Side chains at the interface of a nucleoredoxin minibinder

The target is nucleoredoxin from a gastropod, a member of the thioredoxin family of redox proteins. Its binding site combines a nonpolar patch of tryptophan, cysteine and prolines with neighboring loops and several positively charged side chains.

Target sequence: MAHLEEILGSELIGQDGSVVPVSSLTDVDLIGIYFSAHWCPPCRGFTPVLGDFYKKLRAAGKKFEVVFVSSDRDQASCKEYYDSMPWLLLPYAERGLKESLAEKYSIRGIPTLVLVDPKDGSTISSEGRNIVTADSDGEEFPWKK

The starting minibinder has 63 residues: ELFYYFETDDPDEVEREYKRILKEYFPGRKFDDYFAEDEDYVLLLWWDDKEKRFFIRLRRKEQ

Backbone model:
């Protein structure tokens, strides 16, 4: 789907350092775009919560993917923080895409999780953080209305 | 309308300033992110990748 490549570029980074084509994300049911940074104490508190949620949903066979969009000050800080995450990373060099994503989804602070439809990048929910805590078993996944 | 602006490259300084403003303009508000809004004000802290600085903006709604 061309919409995802317009907002995320062509390639993402996996936990093992592998290159993950953005085109492969059209096969998932829901994408979470996660704005966060290591310098941010509330972010450090939420990341493990999202981690447990992510692993739980995937273990239940739900096709949920998360893309970390870093607000860290440099590449090294981004990599150090990303090492604690089980999902995908928007390459740090893509500062322009980070800014475009923040504008597109009206990101007003961190931590923020935006749930988007992988088919066209449309917003399912801008309150993903609240959903993770309120529906911790993912019973209403993918929260589409 | 922009009511207050602050910028620094020091993450400890910007967090202290954010908390000070949060306490003054949003008393009782829990600190769980870098965004606060009520009927009068919008408060935001963000990292600017181009300028390599943190900034805080406090905007007053409708004057």
């Amino acid at each position: 789907m061309a919409h995802l490549e317009e907002i995320l570029g062509s390639e993402l980074i996996g936990q093992d350092g592998s290159v993950v084509p953005v085109s492969s994300l059209t096969d998932v049911d829901l994408i979470g775009i996660y704005f966060s940074a290591h310098w941010c104490p509330p972010c450090r508190g939420f990341t493990p919560v999202l981690g447990d949620f992510y692993k739980k949903l995937r273990a239940a066979g739900k096709k949920f993917e998360v893309v970390f969009v870093s607000s860290d000050r440099d590449q090294a800080s981004c990599k150090e923080y990303y090492d604690s995450m089980p999902w995908l990373l928007l390459p740090y060099a893509e500062r322009g895409l980070k800014e475009s994503l923040a504008e597109k989804y009206s990101i007003r602070g961190i931590p923020t999780l935006v749930l988007v439809d992988p088919k066209d990048g449309s917003t399912i929910s801008s309150e993903g953080r609240n959903i993770v805590t309120a529906d911790s078993d993912g019973e209403e996944f993918p929260w589409k209305k | 309308e922009l009511f207050y602006y602050f910028e620094t490259d020091d993450p400890d300084e910007v967090e202290r300033e954010y908390k000070r403003i949060l306490k003054e303009y949003f008393p009782g508000r829990k600190f769980d992110d870098y965004f606060a809004e009520d009927e009068d004000y919008v408060l935001l802290l963000w990292w600017d990748d181009k300028e390599k600085r943190f900034f805080i903006r406090l905007r007053r709604k409708e004057q």

On the target, W39, C40, P41 and P42 form the patch, a loop runs from R108 to P111, and R73, R95, K98 and R129 add further positive charge. All structures here are computed models, and the binding outcomes are predicted from them rather than measured. Each candidate is compared with the parent sequence, the best design up to that point.

1. D32W is predicted to weaken binding greatly. In the parent sequence, this binder loop residue holds the target's R129 through a salt bridge and a backbone hydrogen bond. With tryptophan there, the binder has no reliable placement, plausibly because a bulky neutral ring cannot replace the charge pairing.

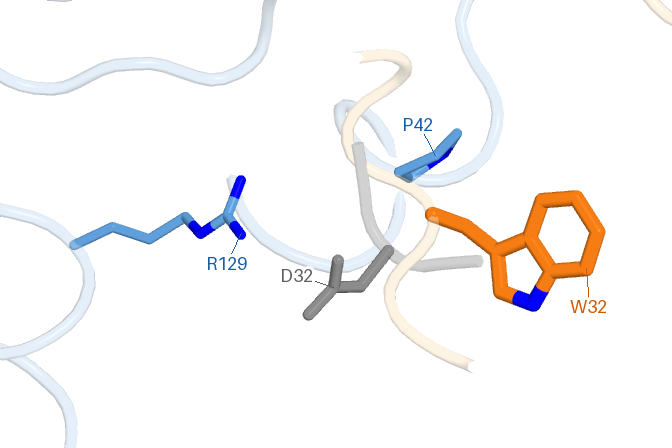
D32W laid onto the parent pose near target P42 and R129, with the old side chain in gray, the new one in orange and target residues in blue. These views use one predicted model apiece and draw its polar contacts as dashes; the discussion ignores those that don't recur across predictions.

2. E37W, on the binder's second strand, is expected to hurt. The glutamate forms a salt bridge with target R108, and the modeled complex becomes uncertain after the swap. Tryptophan can stack against arginine, but here that seems a poor substitute for an opposite charge.

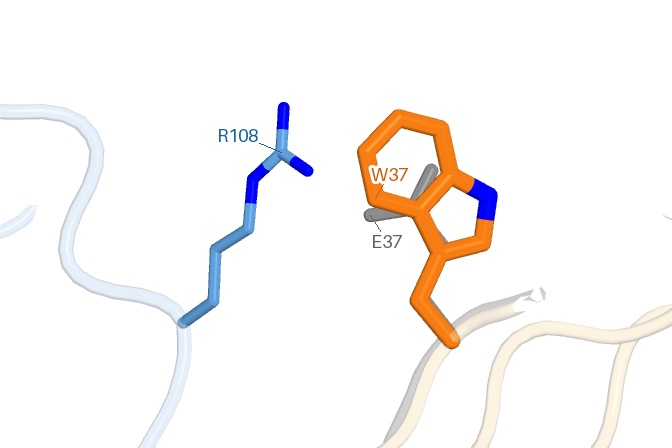
E37W beside target R108.

3. With E24R and F31I, predicted affinity is higher. Binder position 24, in the first helix, has no persistent target contact before or after, while loop residue I31 only grazes target P42, where phenylalanine rested. Binder D33 gains packing and a backbone hydrogen bond with target I110 but loses its salt bridge to R129. Binder E15 and Y34 also let go of target P41 and W39, respectively. These mixed changes do not clearly explain the gain or single out either mutation. Both carry forward.

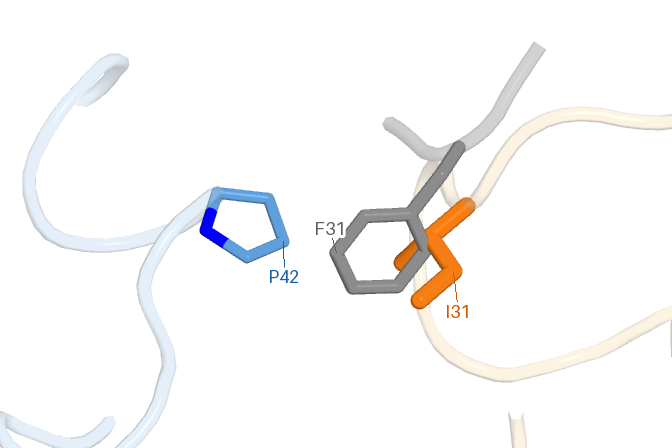
F31I next to target P42.

4. F35D with D49Q leaves predicted binding about the same. Binder position 35, on the second strand, loses contact with target R108. In a binder loop, Q49 trades salt bridges to target R95 and K98 for a hydrogen bond to R95. The binder shifts, bringing its V14, E15 and Y18 against target W39, R44 and P41, respectively. That may offset the losses, which include binder D32's salt bridge and D33's hold on target I110. The parent sequence stays.

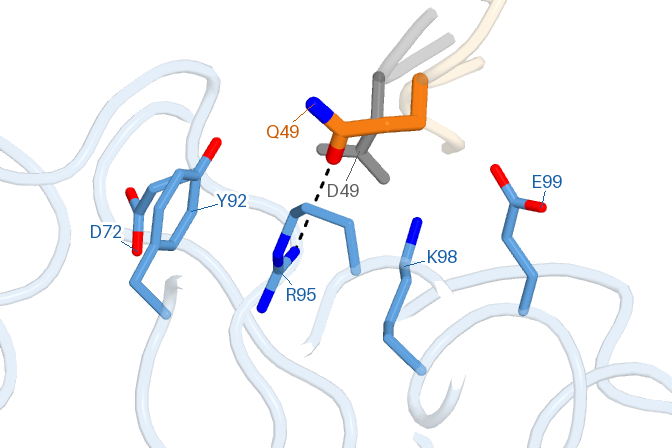
D49Q among target D72, Y92, R95, K98 and E99.

5. Together, I31Y and F35L are predicted to diminish binding sharply. In the parent sequence, I31 brushes target P42 and F35 lies against target R108, but this candidate finds no convincing pose. Leucine lacks a flat face for the arginine, and tyrosine adds bulk and a hydroxyl, so either could be responsible.

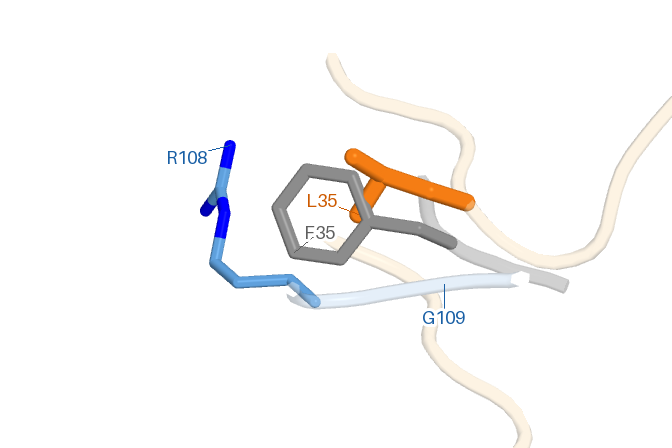
F35L near target R108 and G109.

6. Predicted affinity is far lower with D33G and F35Y. Binder D33 had met target I110 backbone to backbone, with F35 against target R108, and now the docking is uncertain. Glycine may loosen the loop, or the added hydroxyl may fit poorly; the pair leaves this open.

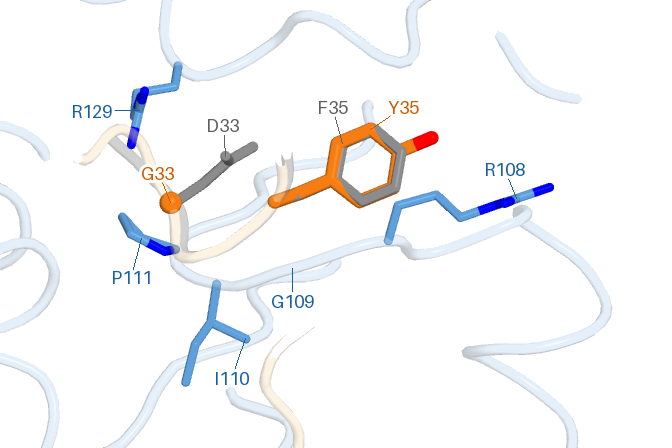
D33G and F35Y with target R108 through P111 and R129.

7. Y34W is predicted to weaken binding. This binder loop tyrosine sits against target C40 and P42, and tryptophan extends the contact to W39, P41 and I110 as well. The contacts alone do not explain the decline. Perhaps the larger ring strains the loop, since touching more surface need not mean fitting it better.

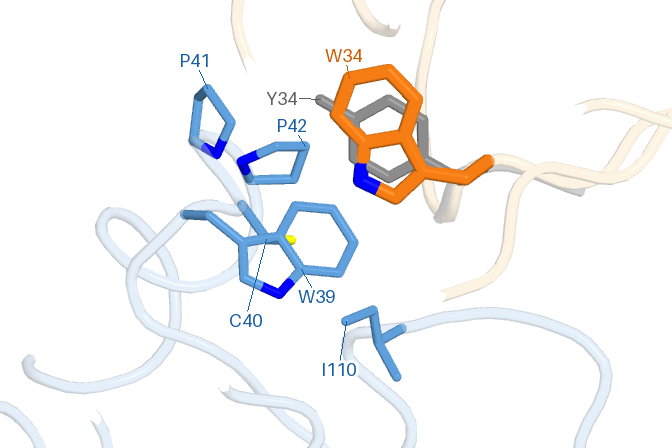
Y34W with target W39, C40, P41, P42 and I110.

8. Combining Y34R and L45R is expected to hurt badly. Binder Y34 had covered target C40 and P42, while L45, on the third strand, met target W39. No dependable complex emerges. A likely reason is that both mutations push charge onto a nonpolar patch in a site already rich in arginine.

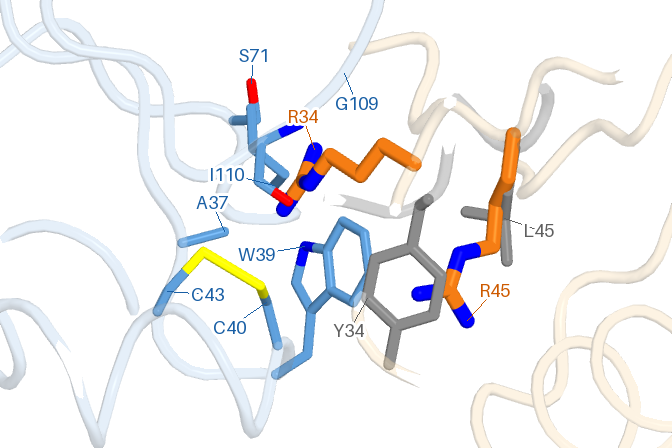
Y34R and L45R laid onto the parent pose near target W39, C40, G109 and I110.

9. D33M plus D49Y gives much lower predicted affinity. The binder adopts a different pose, with its M33 against target V49 and T133 instead of I110. Its Y49 leaves target R95 and K98, lies along I107 through I110, and hydrogen bonds to S71 and the R108 backbone. These new contacts apparently fail to repay the loss of the original arrangement.

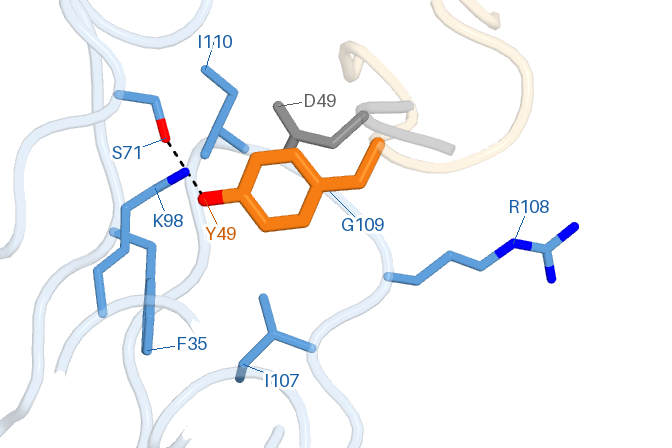
D49Y near target S71, K98 and I107 through I110, with the parent binder laid onto the new pose.

10. F35A and E37Q are predicted to weaken binding severely. Both binder positions had engaged target R108, one by packing and the other by charge, and the candidate cannot be placed with confidence. Removing the ring and neutralizing the acid probably leaves little to hold that arginine, though their separate costs are unknown.

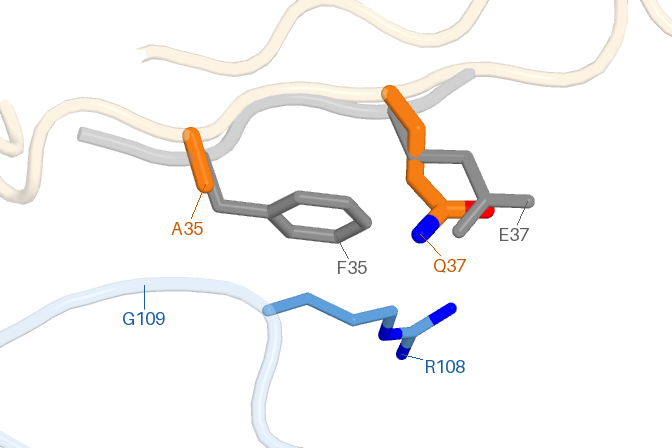
F35A and E37Q overlaid on the parent pose beside target R108 and G109.

11. For W47Q, predicted affinity is far lower. The tryptophan, on the binder's third strand, rests against target R73, and without it the pose is unresolved. This single mutation suggests that the broad aromatic face gives the arginine support that a smaller, polar glutamine cannot.

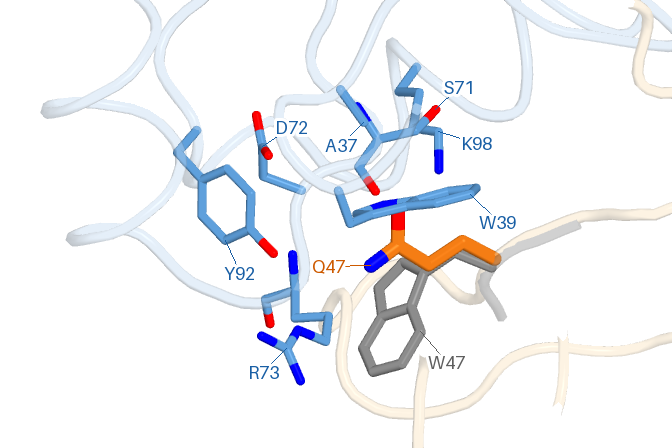
W47Q laid onto the parent pose, with target residues including W39, D72, R73 and Y92.

12. Pairing D32S with D49Y is expected to hurt. Binder position 32 loses target R129 and only skims G45 and F46 in a different pose. Binder Y49 again gives up the salt bridges to target R95 and K98 for S71 and I107 through I110. The repeat of candidate 9's contacts suggests that tyrosine encourages the rearrangement, although it is never tested alone.

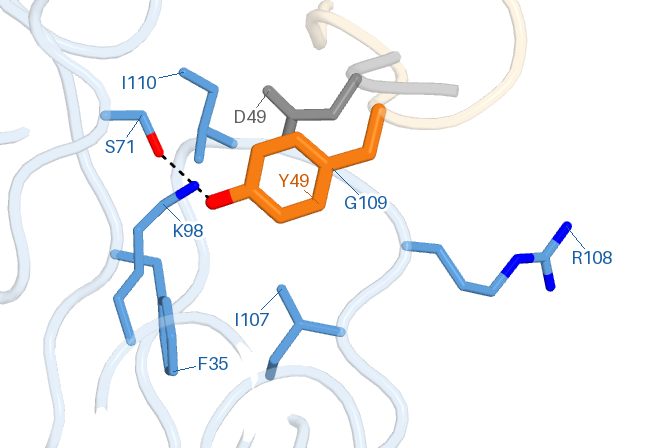
D49Y with target S71, K98 and I107 through I110, the parent binder overlaid on the new pose.

13. D32Y and Y34M are predicted to diminish binding greatly. The binder loses both the acid that pairs with target R129 and the ring over target C40 and P42, and no clear binding mode remains. The result fits a need for aspartate at 32, but the methionine may contribute too.

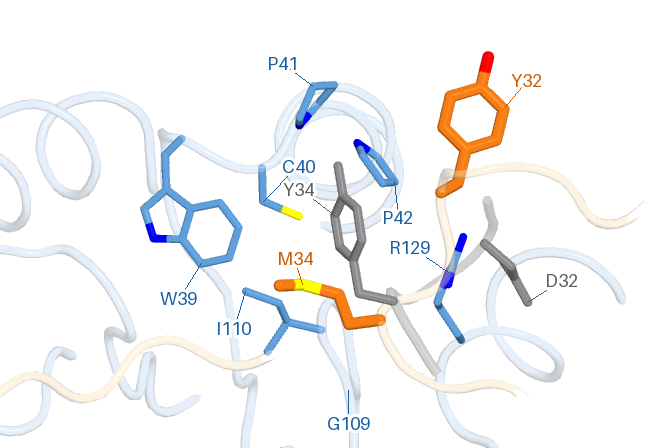
D32Y and Y34M laid onto the parent pose near target W39 through P42, I110 and R129.

14. Predicted affinity is much lower with E37W and W46S. Binder E37 had paired with target R108, while W46, on the third strand, lay along target I107 through I110. The candidate's position on the target is uncertain. E37W was already unfavorable in an earlier parent sequence, and shrinking W46 may add to that cost.

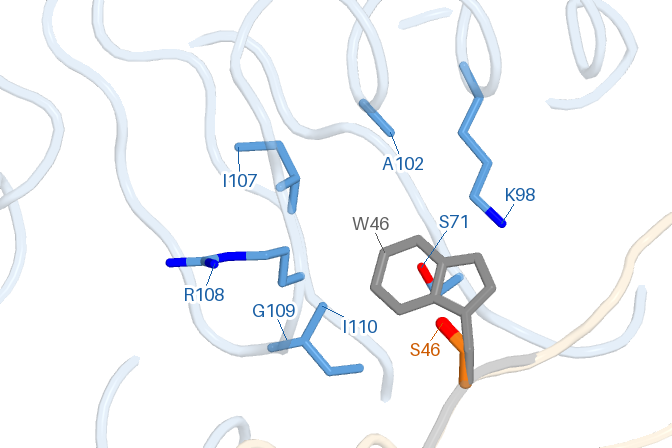
W46S overlaid on the parent pose near target S71, K98 and I107 through I110.

15. D33S with L44Q is predicted to boost binding. On the binder's third strand, L44 hardly reached target R108, whereas Q44 packs against it and hydrogen bonds to its backbone. Binder S33 gives up the backbone bond to target I110, lightly touching P42, I110, P111 and R129. Binder E15 regains target P41, and Y34 picks up W39 and P41. The new hydrogen bond and a resettled loop could each help, and both mutations join the parent sequence.

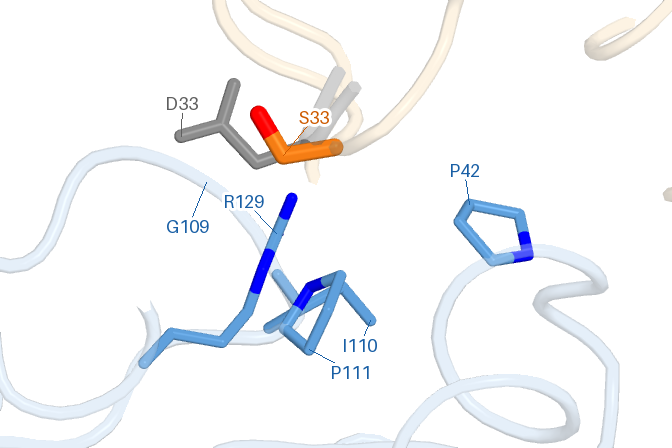
D33S among target P42, G109, I110, P111 and R129.

16. I31F, which restores the starting residue, is predicted to strengthen binding. Where isoleucine only grazed target P42, phenylalanine sits against both P41 and P42. Binder W47 also gains target W39, although Y34 loses P42 and W46 loses I107 and R108. Aromatic faces pack well against proline rings, which probably explains the benefit. The mutation is kept, and it shows why F31I could not simply be credited in candidate 3.

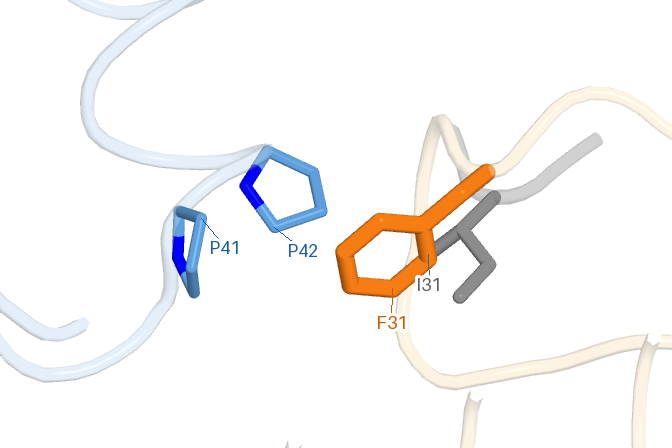
I31F beside target P41 and P42.

17. D32E and F35Q together are expected to hurt substantially. The original binder residues engage target R129 and R108, respectively, and their replacement leaves no trustworthy pose. Glutamate keeps the charge but may be too long for the geometry, while glutamine removes an aromatic surface. The two effects cannot be separated here.

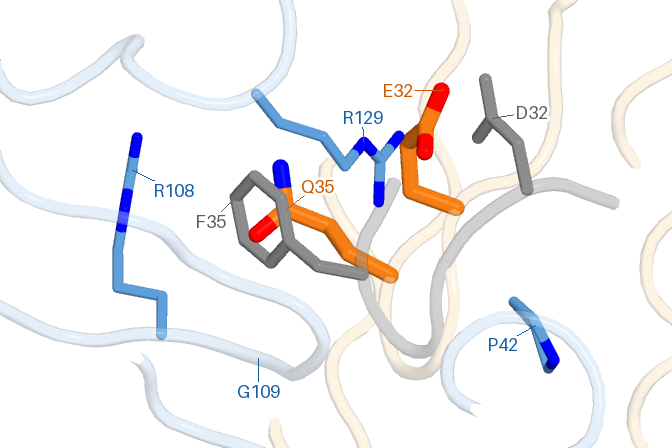
D32E and F35Q laid onto the parent pose near target P42, R108, G109 and R129.

18. L45F is predicted to weaken binding sharply. Binder L45 nestles against target W39, and with phenylalanine the modeled complex becomes unreliable. Both side chains are hydrophobic, so the problem is probably shape, with too little room for a larger, rigid ring.

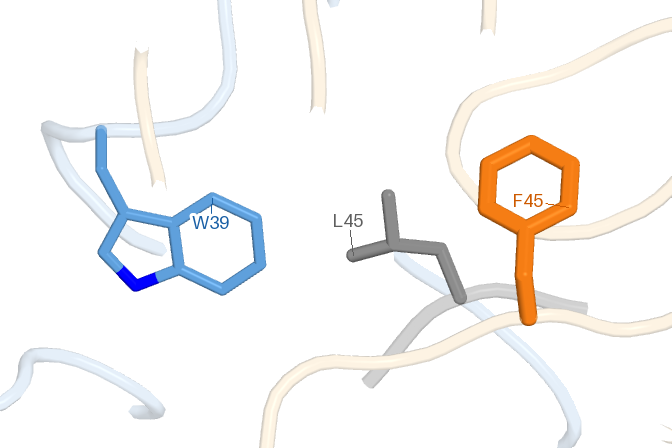
L45F overlaid on the parent pose beside target W39.

The best design overall is candidate 16, which differs from the start by E24R, D33S and L44Q. Its predicted binding is far better than that of the starting design, and its interface is modeled with confidence.

Final sequence: ELFYYFETDDPDEVEREYKRILKRYFPGRKFDSYFAEDEDYVLQLWWDDKEKRFFIRLRRKEQ

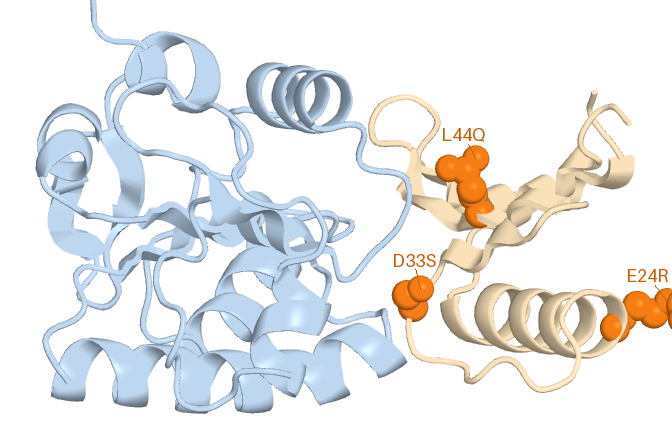
The whole final complex, with the target in pale blue, the binder in pale orange and side chains that differ from the start as orange spheres.

For this target, the predictions favor a binder that covers the nonpolar patch with closely fitted side chains. Binder F31 lies on target P41 and P42, while binder Y34 covers target W39, C40 and P41 and bonds backbone to backbone with I110. Binder L45, W47 and F54 surround target W39, with the two aromatics also supporting target R73. Single mutations favor phenylalanine over isoleucine at 31, tyrosine over tryptophan at 34, leucine over phenylalanine at 45, and tryptophan over glutamine at 47.

Around that core, the predictions favor acids facing the target's positive charges: binder D32 for R129, E37 for R108, and D49 for R95 and K98. Target R108 also takes packing from binder F35 and a hydrogen bond to its backbone from binder Q44, which is favored together with a small serine at 33. F35 and D49 can be replaced together at little predicted cost, but the one such example comes with a shifted pose. Binder R24 has no evident contact role.

The changes to avoid, by these predictions, are replacing the acids at binder positions 32 and 37, putting positive charge against the nonpolar patch, and enlarging 34 or 45. Tyrosine at 49 and serine at 46 also appear only in candidates with lower predicted affinity. Matching shape and charge seems to matter more here than adding contact area.